# Substitutions in a minibinder against a B12-binding domain-containing protein

The target is a B12-binding domain-containing protein from Actinomycetes.

Target sequence: MLTPLHNGWFRQPEARHVLLTTVASDAHTWNLVYLELLLVELGREVTNLGPCVPVSTVVESCRRRPPALLVVSTVNGHGAADGLELVRSLYRDPATRAVPAVIGGKLGIGGAAGECRRDLLAAGYRAVYEDTDPETPYEFLARALDTAAGPAGHVRDSA

Starting binder, the first reference: SLVNDFLQKMEELQEEAEEEGLSKEELKEALDEIRKEMEDKYKDKDDLQDFVQKQAENFGDLAEDFLNFKPGSF

A model of the two together, with the target as the first chain:
Amino acid sequence: MLTPLHNGWFRQPEARHVLLTTVASDAHTWNLVYLELLLVELGREVTNLGPCVPVSTVVESCRRRPPALLVVSTVNGHGAADGLELVRSLYRDPATRAVPAVIGGKLGIGGAAGECRRDLLAAGYRAVYEDTDPETPYEFLARALDTAAGPAGHVRDSA
Amino acid sequence: SLVNDFLQKMEELQEEAEEEGLSKEELKEALDEIRKEMEDKYKDKDDLQDFVQKQAENFGDLAEDFLNFKPGSF
């Protein structure tokens, strides 16, 4: 189904569509393979942008085909700063501001993981997943997809 | 499930690579075999077909990064 631009400034999100990406500093690909398979098993159509994705590329992809959920994966231990820049850029742009986003993986170095979670949630991510969470990535993504079209409230952790 | 099969195969290959010291070429061949097995087992799922076709060229090129992957990590 096409959503013509003359119906408004912005394309409507496709309910099944998930945009999956890393950040610019993260070259890991196998986590993306795993997460894409997970999302396909959850019945979603996935656009996987791959490793080392600049923020501008993510935002432009969201403008062209708004997803029901943006999923950001980073496991290099330094990705929280890039994750902050990404979500701030996403929400600065009126065309993409409504796109819900989640981020997960190995977000901080050493003992800084709790501060990274707090900062990412404050910047606008709907939920943050960390490797130490008792929830599995499957359970996290299923819950994130359920809440993506819901009220503006944030889901901080697994229930 | 498809994901559980994937993770189990990845864990088994990582153990084999550590124990036997597989070369990069041996890893590439094993990853391609795993891809083909998943492709065949789940051939009736349309979204999986699209995924596998997209990844067909990438699996072999990424064999070196494979040993750093923690199966089940987000």
């Amino acid at each position: 189904m096409l959503t013509p631009l003359h119906n408004g400034w912005f394309r409507q999100p496709e309910a099944r569509h998930v945009l999956l990406t890393t950040v610019a500093s993260d070259a890991h690909t196998w986590n993306l393979v795993y997460l894409e398979l997970l999302l396909v098993e959850l019945g979603r159509e996935v656009t996987n942008l791959g490793p080392c994705v600049p923020v501008s590329t993510v935002v432009e992809s969201c403008r062209r085909r708004p997803p029901a959920l943006l999923v950001v994966s980073t496991v290099n231990g330094h990705g929280a700063a890039d994750g902050l820049e990404l979500v701030r850029s996403l929400y600065r742009d009126p065309a993409t501001r409504a796109v819900p986003a989640v981020i997960g993986g190995k977000l901080g170095i050493g003992g800084a993981a709790g501060e990274c979670r707090r900062d990412l949630l404050a910047a606008g991510y709907r939920a943050v997943y960390e490797d130490t969470d008792p929830e599995t990535p499957y359970e996290f993504l299923a819950r994130a997809l359920d809440t993506a079209a819901g009220p503006a409230g944030h889901v901080r952790d697994s229930a | 499930s498809l994901v559980n099969d994937f993770l189990q195969k990845m864990e088994e290959l990582q153990e084999e690579a550590e124990e036997e010291g597989l070369s990069k070429e041996e890893l590439k061949e094993a990853l391609d075999e795993i891809r083909k097995e998943m492709e065949d087992k789940y051939k009736d799922k349309d979204d999986l077909q699209d995924f596998v076709q997209k990844q067909a060229e990438n699996f072999g090129d990424l064999a070196e990064d494979f040993l750093n992957f923690k199966p089940g990590s987000f």

All structures and binding effects here are computed predictions, not measurements.

## Variant 1: S1D and F66Y

Binder Ser1 grazes target Glu41, and Phe66, in the binder's third helix, rests against target Trp30. Is predicted binding weaker or stronger with S1D and F66Y?

Prediction: Much weaker. No reliable bound arrangement emerges, so contacts cannot explain the loss. An acid near Glu41 or an added hydroxyl near Trp30 might be unfavorable.

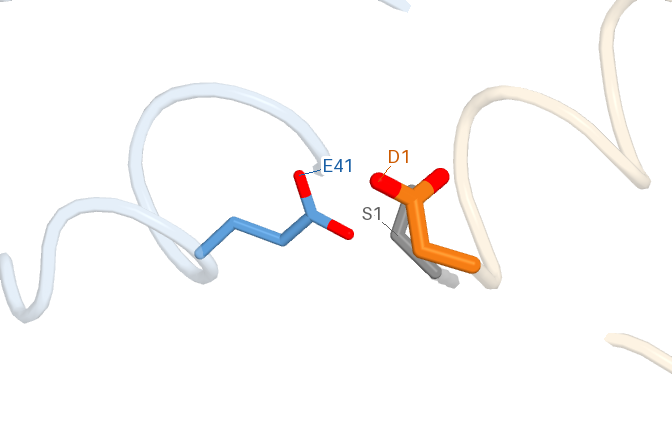
S1D beside target Glu41, with the old side chain gray, the new one orange and target residues blue. Here and below, any dashes link polar atoms that lie close in one sampled model; the description keeps to bonds found in a majority of the models.

## Variant 2: S1R and D47E

Binder Ser1 lies at the edge of the interface, while Asp47 forms a salt bridge with target Arg16 and leans on Val40. Do S1R and D47E leave modelled binding intact?

Prediction: Yes, essentially untouched, and the reference stays. Glu47 loses the salt bridge, while binder Gln55 gains a hydrogen bond to target Glu36. The bridge seems either dispensable or compensated for.

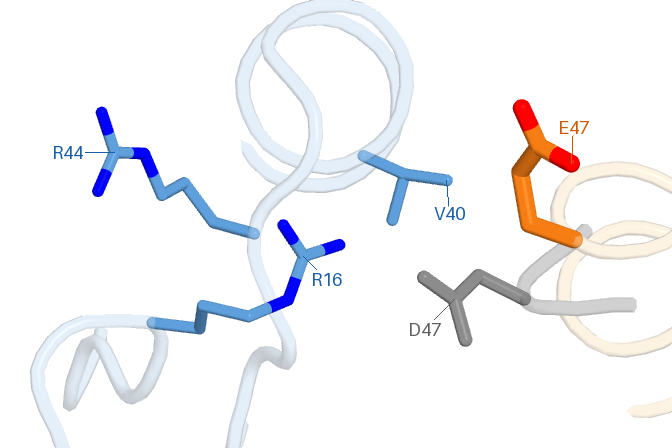
D47E with target Arg16, Val40 and Arg44.

## Variant 3: Q55S and D65M

In the binder's third helix, Gln55 brushes target Val33 and Glu36, and Asp65 brushes Ala27 and Trp30. Is the target expected to be held more firmly with Q55S and D65M?

Prediction: No, less firmly. Ser55 meets target Thr29, but Met65 makes only glancing contacts. Despite some new packing elsewhere, binder Phe51 leaves target Glu36 and Leu37, and binder Phe59 leaves Trp30, which may account for the decline.

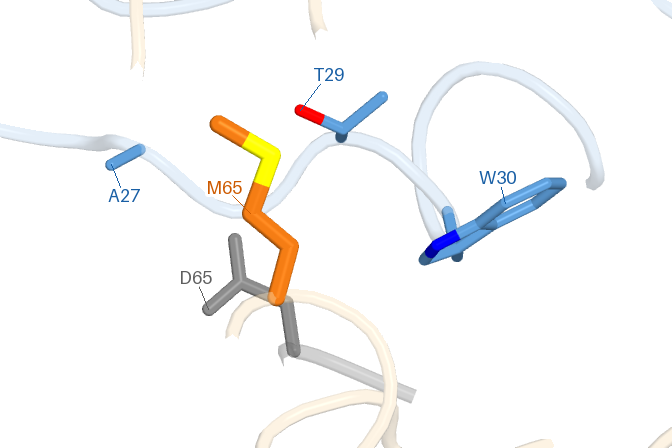
D65M with target Ala27, Thr29 and Trp30.

## Variant 4: F69W and F74W

In the binder's tail, Phe69 lies against target Trp30, Asn31 and Tyr34. Phe74 occupies a largely hydrophobic target pocket that includes Leu35, Val71, Tyr129, Phe140 and Leu141. Are F69W and F74W bad news for predicted binding?

Prediction: No, good news: binding rises, and this variant becomes the reference. Trp69 keeps the same partners. Trp74 retains the pocket packing and adds a hydrogen bond to the backbone of target Gly104. Its own backbone switches from target Ser73 to Asn31, which loses its bond to binder Ser73. The indole NH, a donor that phenylalanine lacks, plausibly helps, although neither substitution is tested alone.

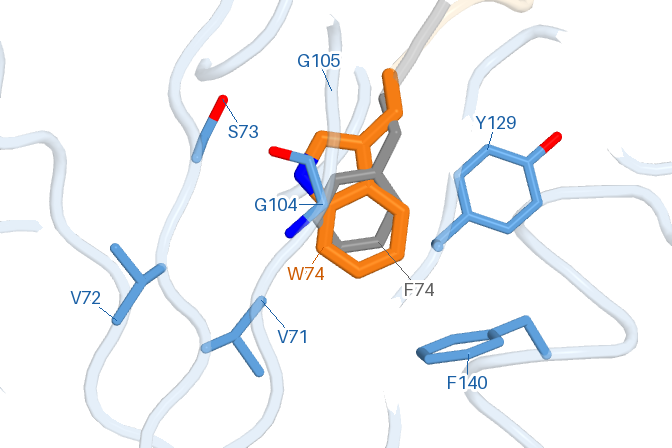
F74W among target Val71, Val72, Ser73, Gly104, Gly105, Tyr129 and Phe140.

## Variant 5: F51H and W74S

Binder Phe51 contacts target Val33, Glu36 and Asn48, while Trp74 fills the pocket. Up, down or flat: where do F51H and W74S send computed binding?

Prediction: Sharply down, with no dependable model of the complex. Serine probably leaves the pocket mostly empty, and the more polar histidine may add to the cost.

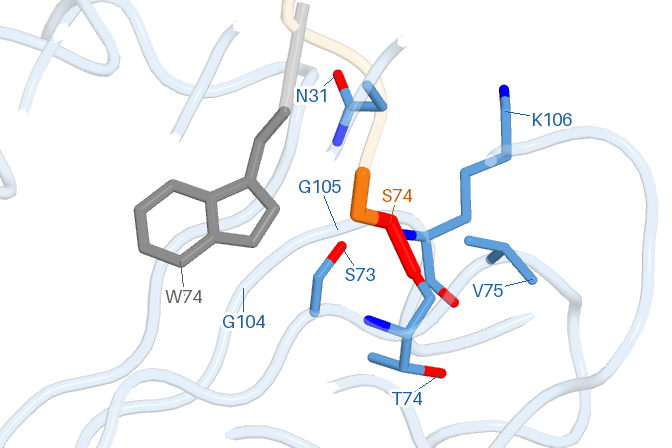
W74S with target Asn31, Ser73, Gly104, Gly105 and their neighbors.

## Variant 6: G72V and W74Y

Binder Gly72 skims target Tyr34 and Pro137, just before Trp74 enters the pocket. Will the modelled target be bound less tightly after G72V and W74Y?

Prediction: Yes, far less tightly. The binder cannot be placed with confidence. Tyrosine's hydroxyl may suit the pocket poorly, or branched valine may prevent a bend in the tail that glycine allows.

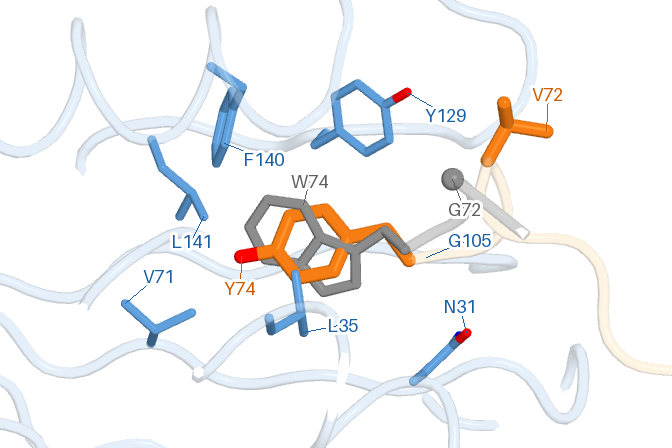
W74Y and G72V with target Asn31, Leu35, Val71, Gly105, Tyr129, Phe140 and Leu141.

## Variant 7: F6P, F51M and D65E

Phe6, in the binder's first helix, spans target Trp30, Val33, Tyr34 and Leu37. Binder Phe51 meets target Val33, Glu36 and Asn48, and Asp65 just reaches Trp30. Is predicted binding weaker or stronger with F6P, F51M and D65E?

Prediction: Much weaker. Pro6 makes no lasting contact, and binder Leu2 and Val3 both lose target Leu37. Met51 keeps two of its partners, and Glu65 gains hydrogen bonds to target Thr29. Proline, which lacks a backbone NH, likely distorts the first helix and outweighs that gain.

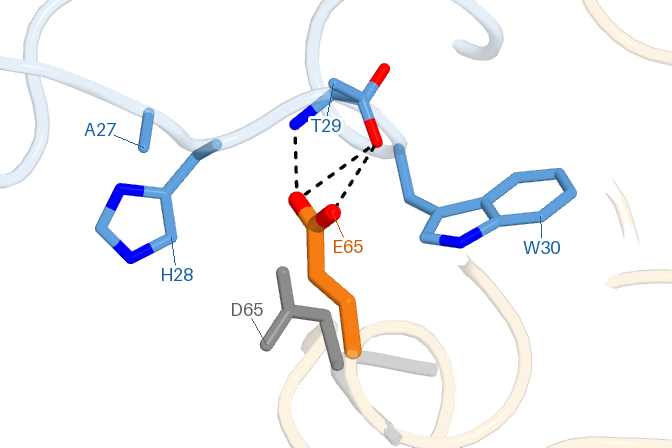
D65E with target Ala27, His28, Thr29 and Trp30.

## Variant 8: L2F and L7Y

Along the binder's first helix, Leu2 sits against target Leu37 and Leu7 against target Tyr34. Do L2F and L7Y leave computed binding intact?

Prediction: No, they impair it severely. Phe2 keeps the old contacts, but Tyr7 hardly reaches Tyr34, and binder Phe6 loses target Val33. The bulkier rings may unseat the helix, though these small shifts do not fully explain so large a loss.

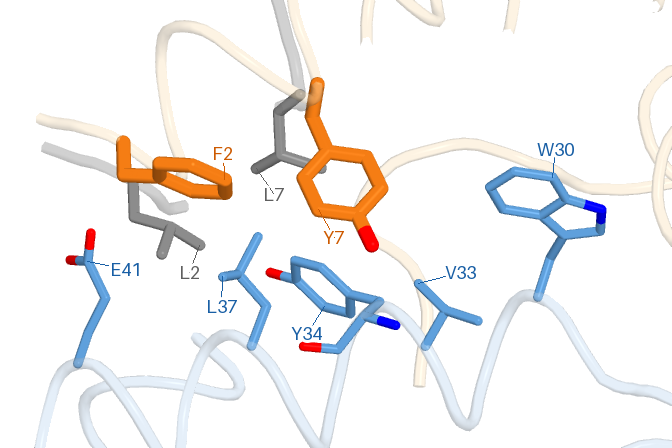
L2F and L7Y with target Trp30, Val33, Tyr34, Leu37 and Glu41.

## Variant 9: L7M, G72M and W74L

Binder Leu7 and, more lightly, Gly72 touch target Tyr34, while Trp74 sits in the pocket. Is the target expected to be held more firmly with L7M, G72M and W74L?

Prediction: No, far less firmly, and no convincing complex forms. Leucine is hydrophobic but lacks a broad aromatic face, which the pocket may need. Either methionine could also contribute.

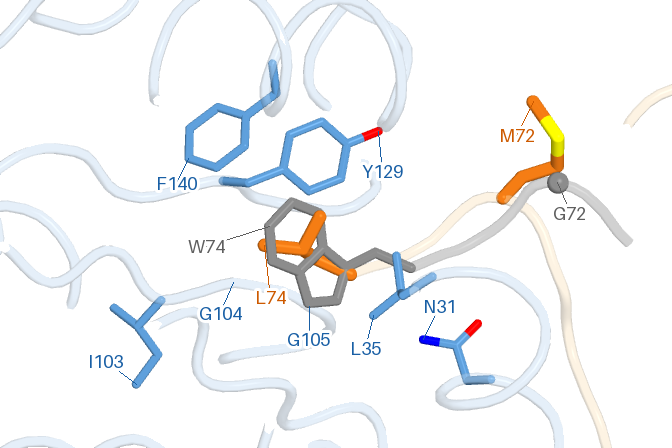
W74L and G72M with target Asn31, Leu35, Ile103, Gly104, Gly105, Tyr129 and Phe140.

## Variant 10: F6M, L7N and K45L

Binder Phe6 covers the target helix from Trp30 to Leu37, Leu7 adjoins its Tyr34, and the binder's loop residue Lys45 grazes target Val40. Are F6M, L7N and K45L bad news for modelled binding?

Prediction: Yes, binding suffers. Met6 keeps target Tyr34 and Leu37 but loses Trp30 and Val33. Asn7 still meets Tyr34, and Leu45 gains target Glu36 and Leu37. Reduced hydrophobic coverage by the first helix is a likely cause.

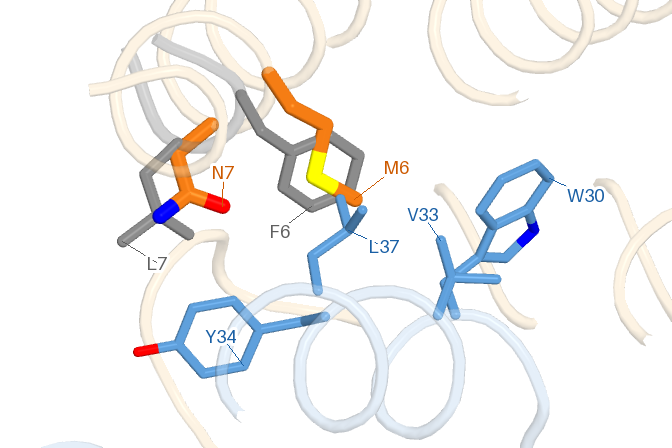
F6M and L7N with target Trp30, Val33, Tyr34 and Leu37.

## Variant 11: F66A and G72K

Binder Phe66 rests on target Trp30, and Gly72 passes close to target Tyr34 and Pro137. Up, down or flat: how does predicted binding respond to F66A and G72K?

Prediction: Far down. There is no trustworthy arrangement to inspect. Losing the ring or forcing a long, charged side chain into the tail could be responsible, and this variant alone cannot separate the two.

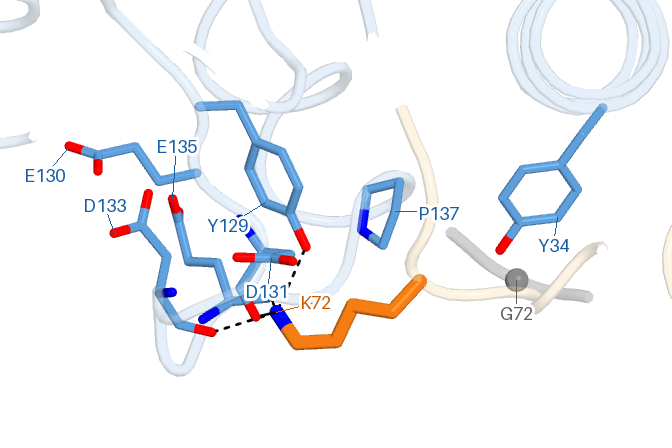
G72K with target Tyr34, Tyr129, Glu130, Asp131, Asp133, Glu135 and Pro137.

## Variant 12: V3P and F66A

Binder Val3 nestles among target Tyr34, Leu37, Leu38 and Glu41, with a backbone hydrogen bond to the last. Binder Phe66 contacts target Trp30. Will the modelled target be bound less tightly after V3P and F66A?

Prediction: No, about equally tightly, so the reference is unchanged. Pro3 keeps the packing without the hydrogen bond, perhaps because a helix's first turn accommodates proline. Ala66 still touches Trp30. Since F66A is tolerated here, G72K is the likelier problem in variant 11.

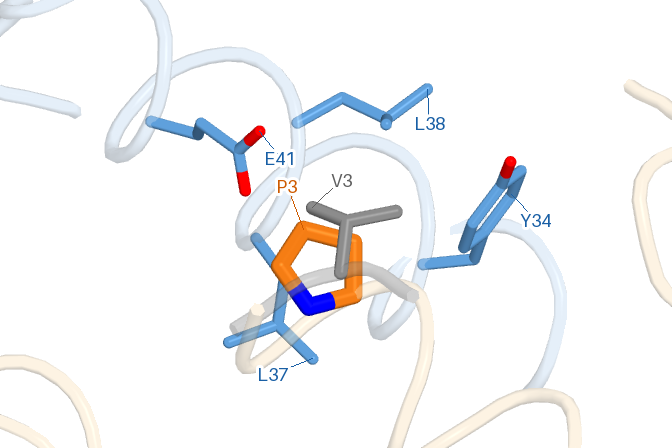
V3P with target Tyr34, Leu37, Leu38 and Glu41.

## Variant 13: F6M and G72H

Binder Phe6 engages target Trp30, Val33, Tyr34 and Leu37, whereas Gly72 only skirts Tyr34 and Pro137. Is computed binding weaker or stronger with F6M and G72H?

Prediction: Weaker. Met6 retains only Leu37. His72 makes a backbone hydrogen bond to Tyr34, and binder Trp74 trades target Pro137 for Ile103. As in variant 10, methionine appears to cover less surface than phenylalanine, though histidine may share the blame.

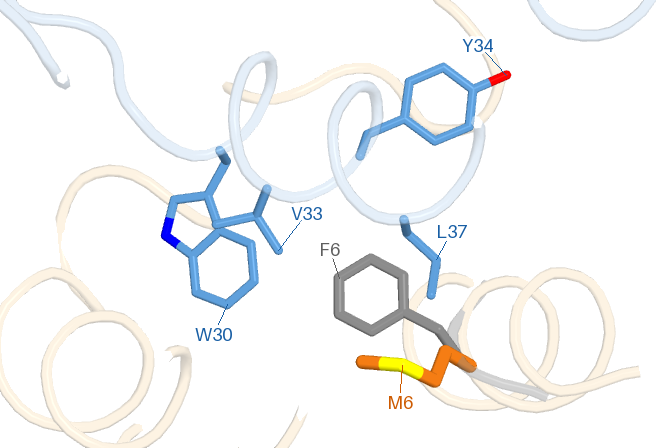
F6M with target Trp30, Val33, Tyr34 and Leu37.

## Variant 14: L2Y, V3L and Q55L

Binder Leu2 and Val3 both contact target Leu37 and Glu41, and binder Gln55 lies against target Val33. Do L2Y, V3L and Q55L leave predicted binding intact?

Prediction: Yes, and they improve it, making this the reference. Tyr2 hydrogen-bonds to the backbone of target Val40 and Glu41, Leu3 additionally reaches target Tyr138, and Leu55 offers Val33 a nonpolar partner. Binder Phe6 loses target Tyr34. The new hydroxyl and the added hydrophobic surface may both help, but their shares are unknown.

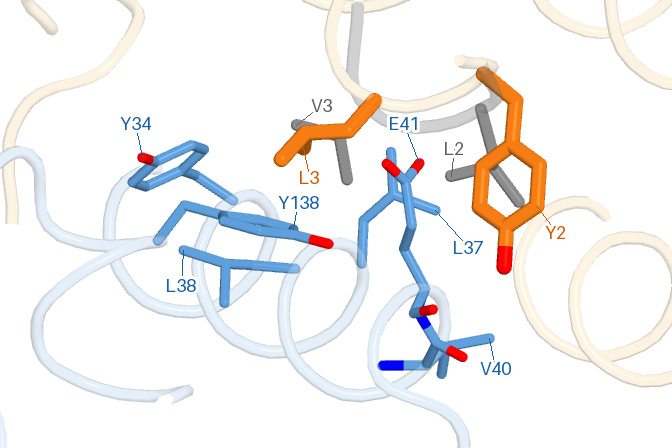
V3L and L2Y with target Tyr34, Leu37, Leu38, Val40, Glu41 and Tyr138.

## Variant 15: L62F and D65N

Binder Leu62 touches target Trp30 and Val33, with a backbone hydrogen bond to Trp30. Binder Asp65 brushes target Thr29 and Trp30. Are L62F and D65N bad news for computed binding?

Prediction: Yes, binding suffers. Phe62 keeps those contacts and adds Thr29, while Asn65 remains peripheral. The contacts do not explain the decline.

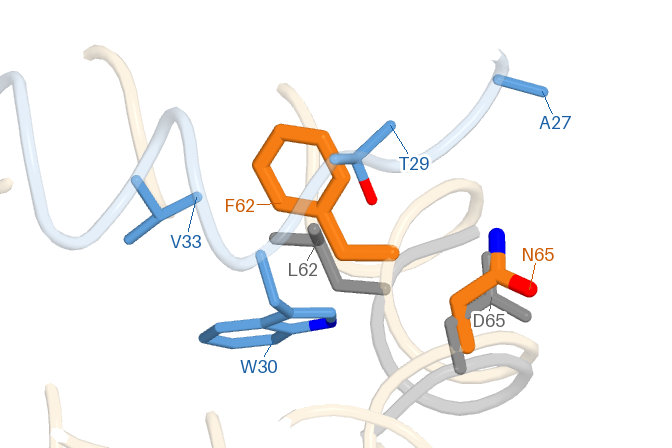
L62F and D65N with target Ala27, Thr29, Trp30 and Val33.

## Variant 16: F51V and V52F

Binder Phe51 lies across target Val33, Glu36 and Leu37, while its neighbor Val52 has no consistent target contact. Up, down or flat: what do F51V and V52F do to modelled binding?

Prediction: Up, and this variant becomes the reference. Val51 keeps Glu36 and Leu37, Phe52 reaches Leu37, and binder Leu55 gains target Trp30. Binder Tyr2 shifts a hydrogen bond from the backbone of target Val40 to that of Leu37. Moving the ring along by one position may seat the third helix better.

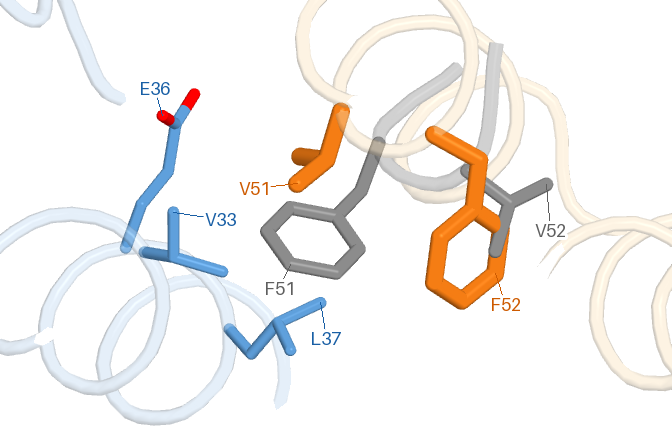
F51V and V52F with target Val33, Glu36 and Leu37.

## The overall best design

Variant 16 carries L2Y, V3L, F51V, V52F, Q55L, F69W and F74W. It is predicted to bind far better than the starting binder, with a confidently modelled interface.

Final sequence: SYLNDFLQKMEELQEEAEEEGLSKEELKEALDEIRKEMEDKYKDKDDLQDVFQKLAENFGDLAEDFLNWKPGSW

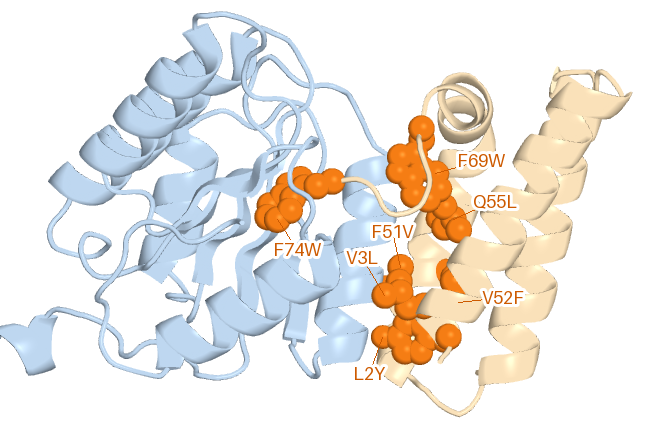
The whole final complex, with the target pale blue, the binder pale orange and side chains that differ from the start as orange spheres.

## What this target wants from a binder

The predictions favor tryptophan at binder position 74, filling the hydrophobic pocket and hydrogen-bonding to target Gly104, together with tryptophan at 69 and glycine at 72.

They also favor nonpolar cover along the target helix. Binder Met10, Leu31, Leu55, Leu62, Phe66 and Trp69 surround target Trp30, while binder Leu3, Phe6, Leu7, Val51 and Phe52 cover target Tyr34 or Leu37. At the helix's end, binder Tyr2 bonds to the target backbone. The starting salt bridge at binder position 47 and the ring at 66 appear less important.

The computed results argue against serine, leucine or tyrosine at binder position 74, and against replacing Gly72, Phe6 or Leu7. Each of these changes comes with other substitutions, so the cautions are inferences from recurring losses.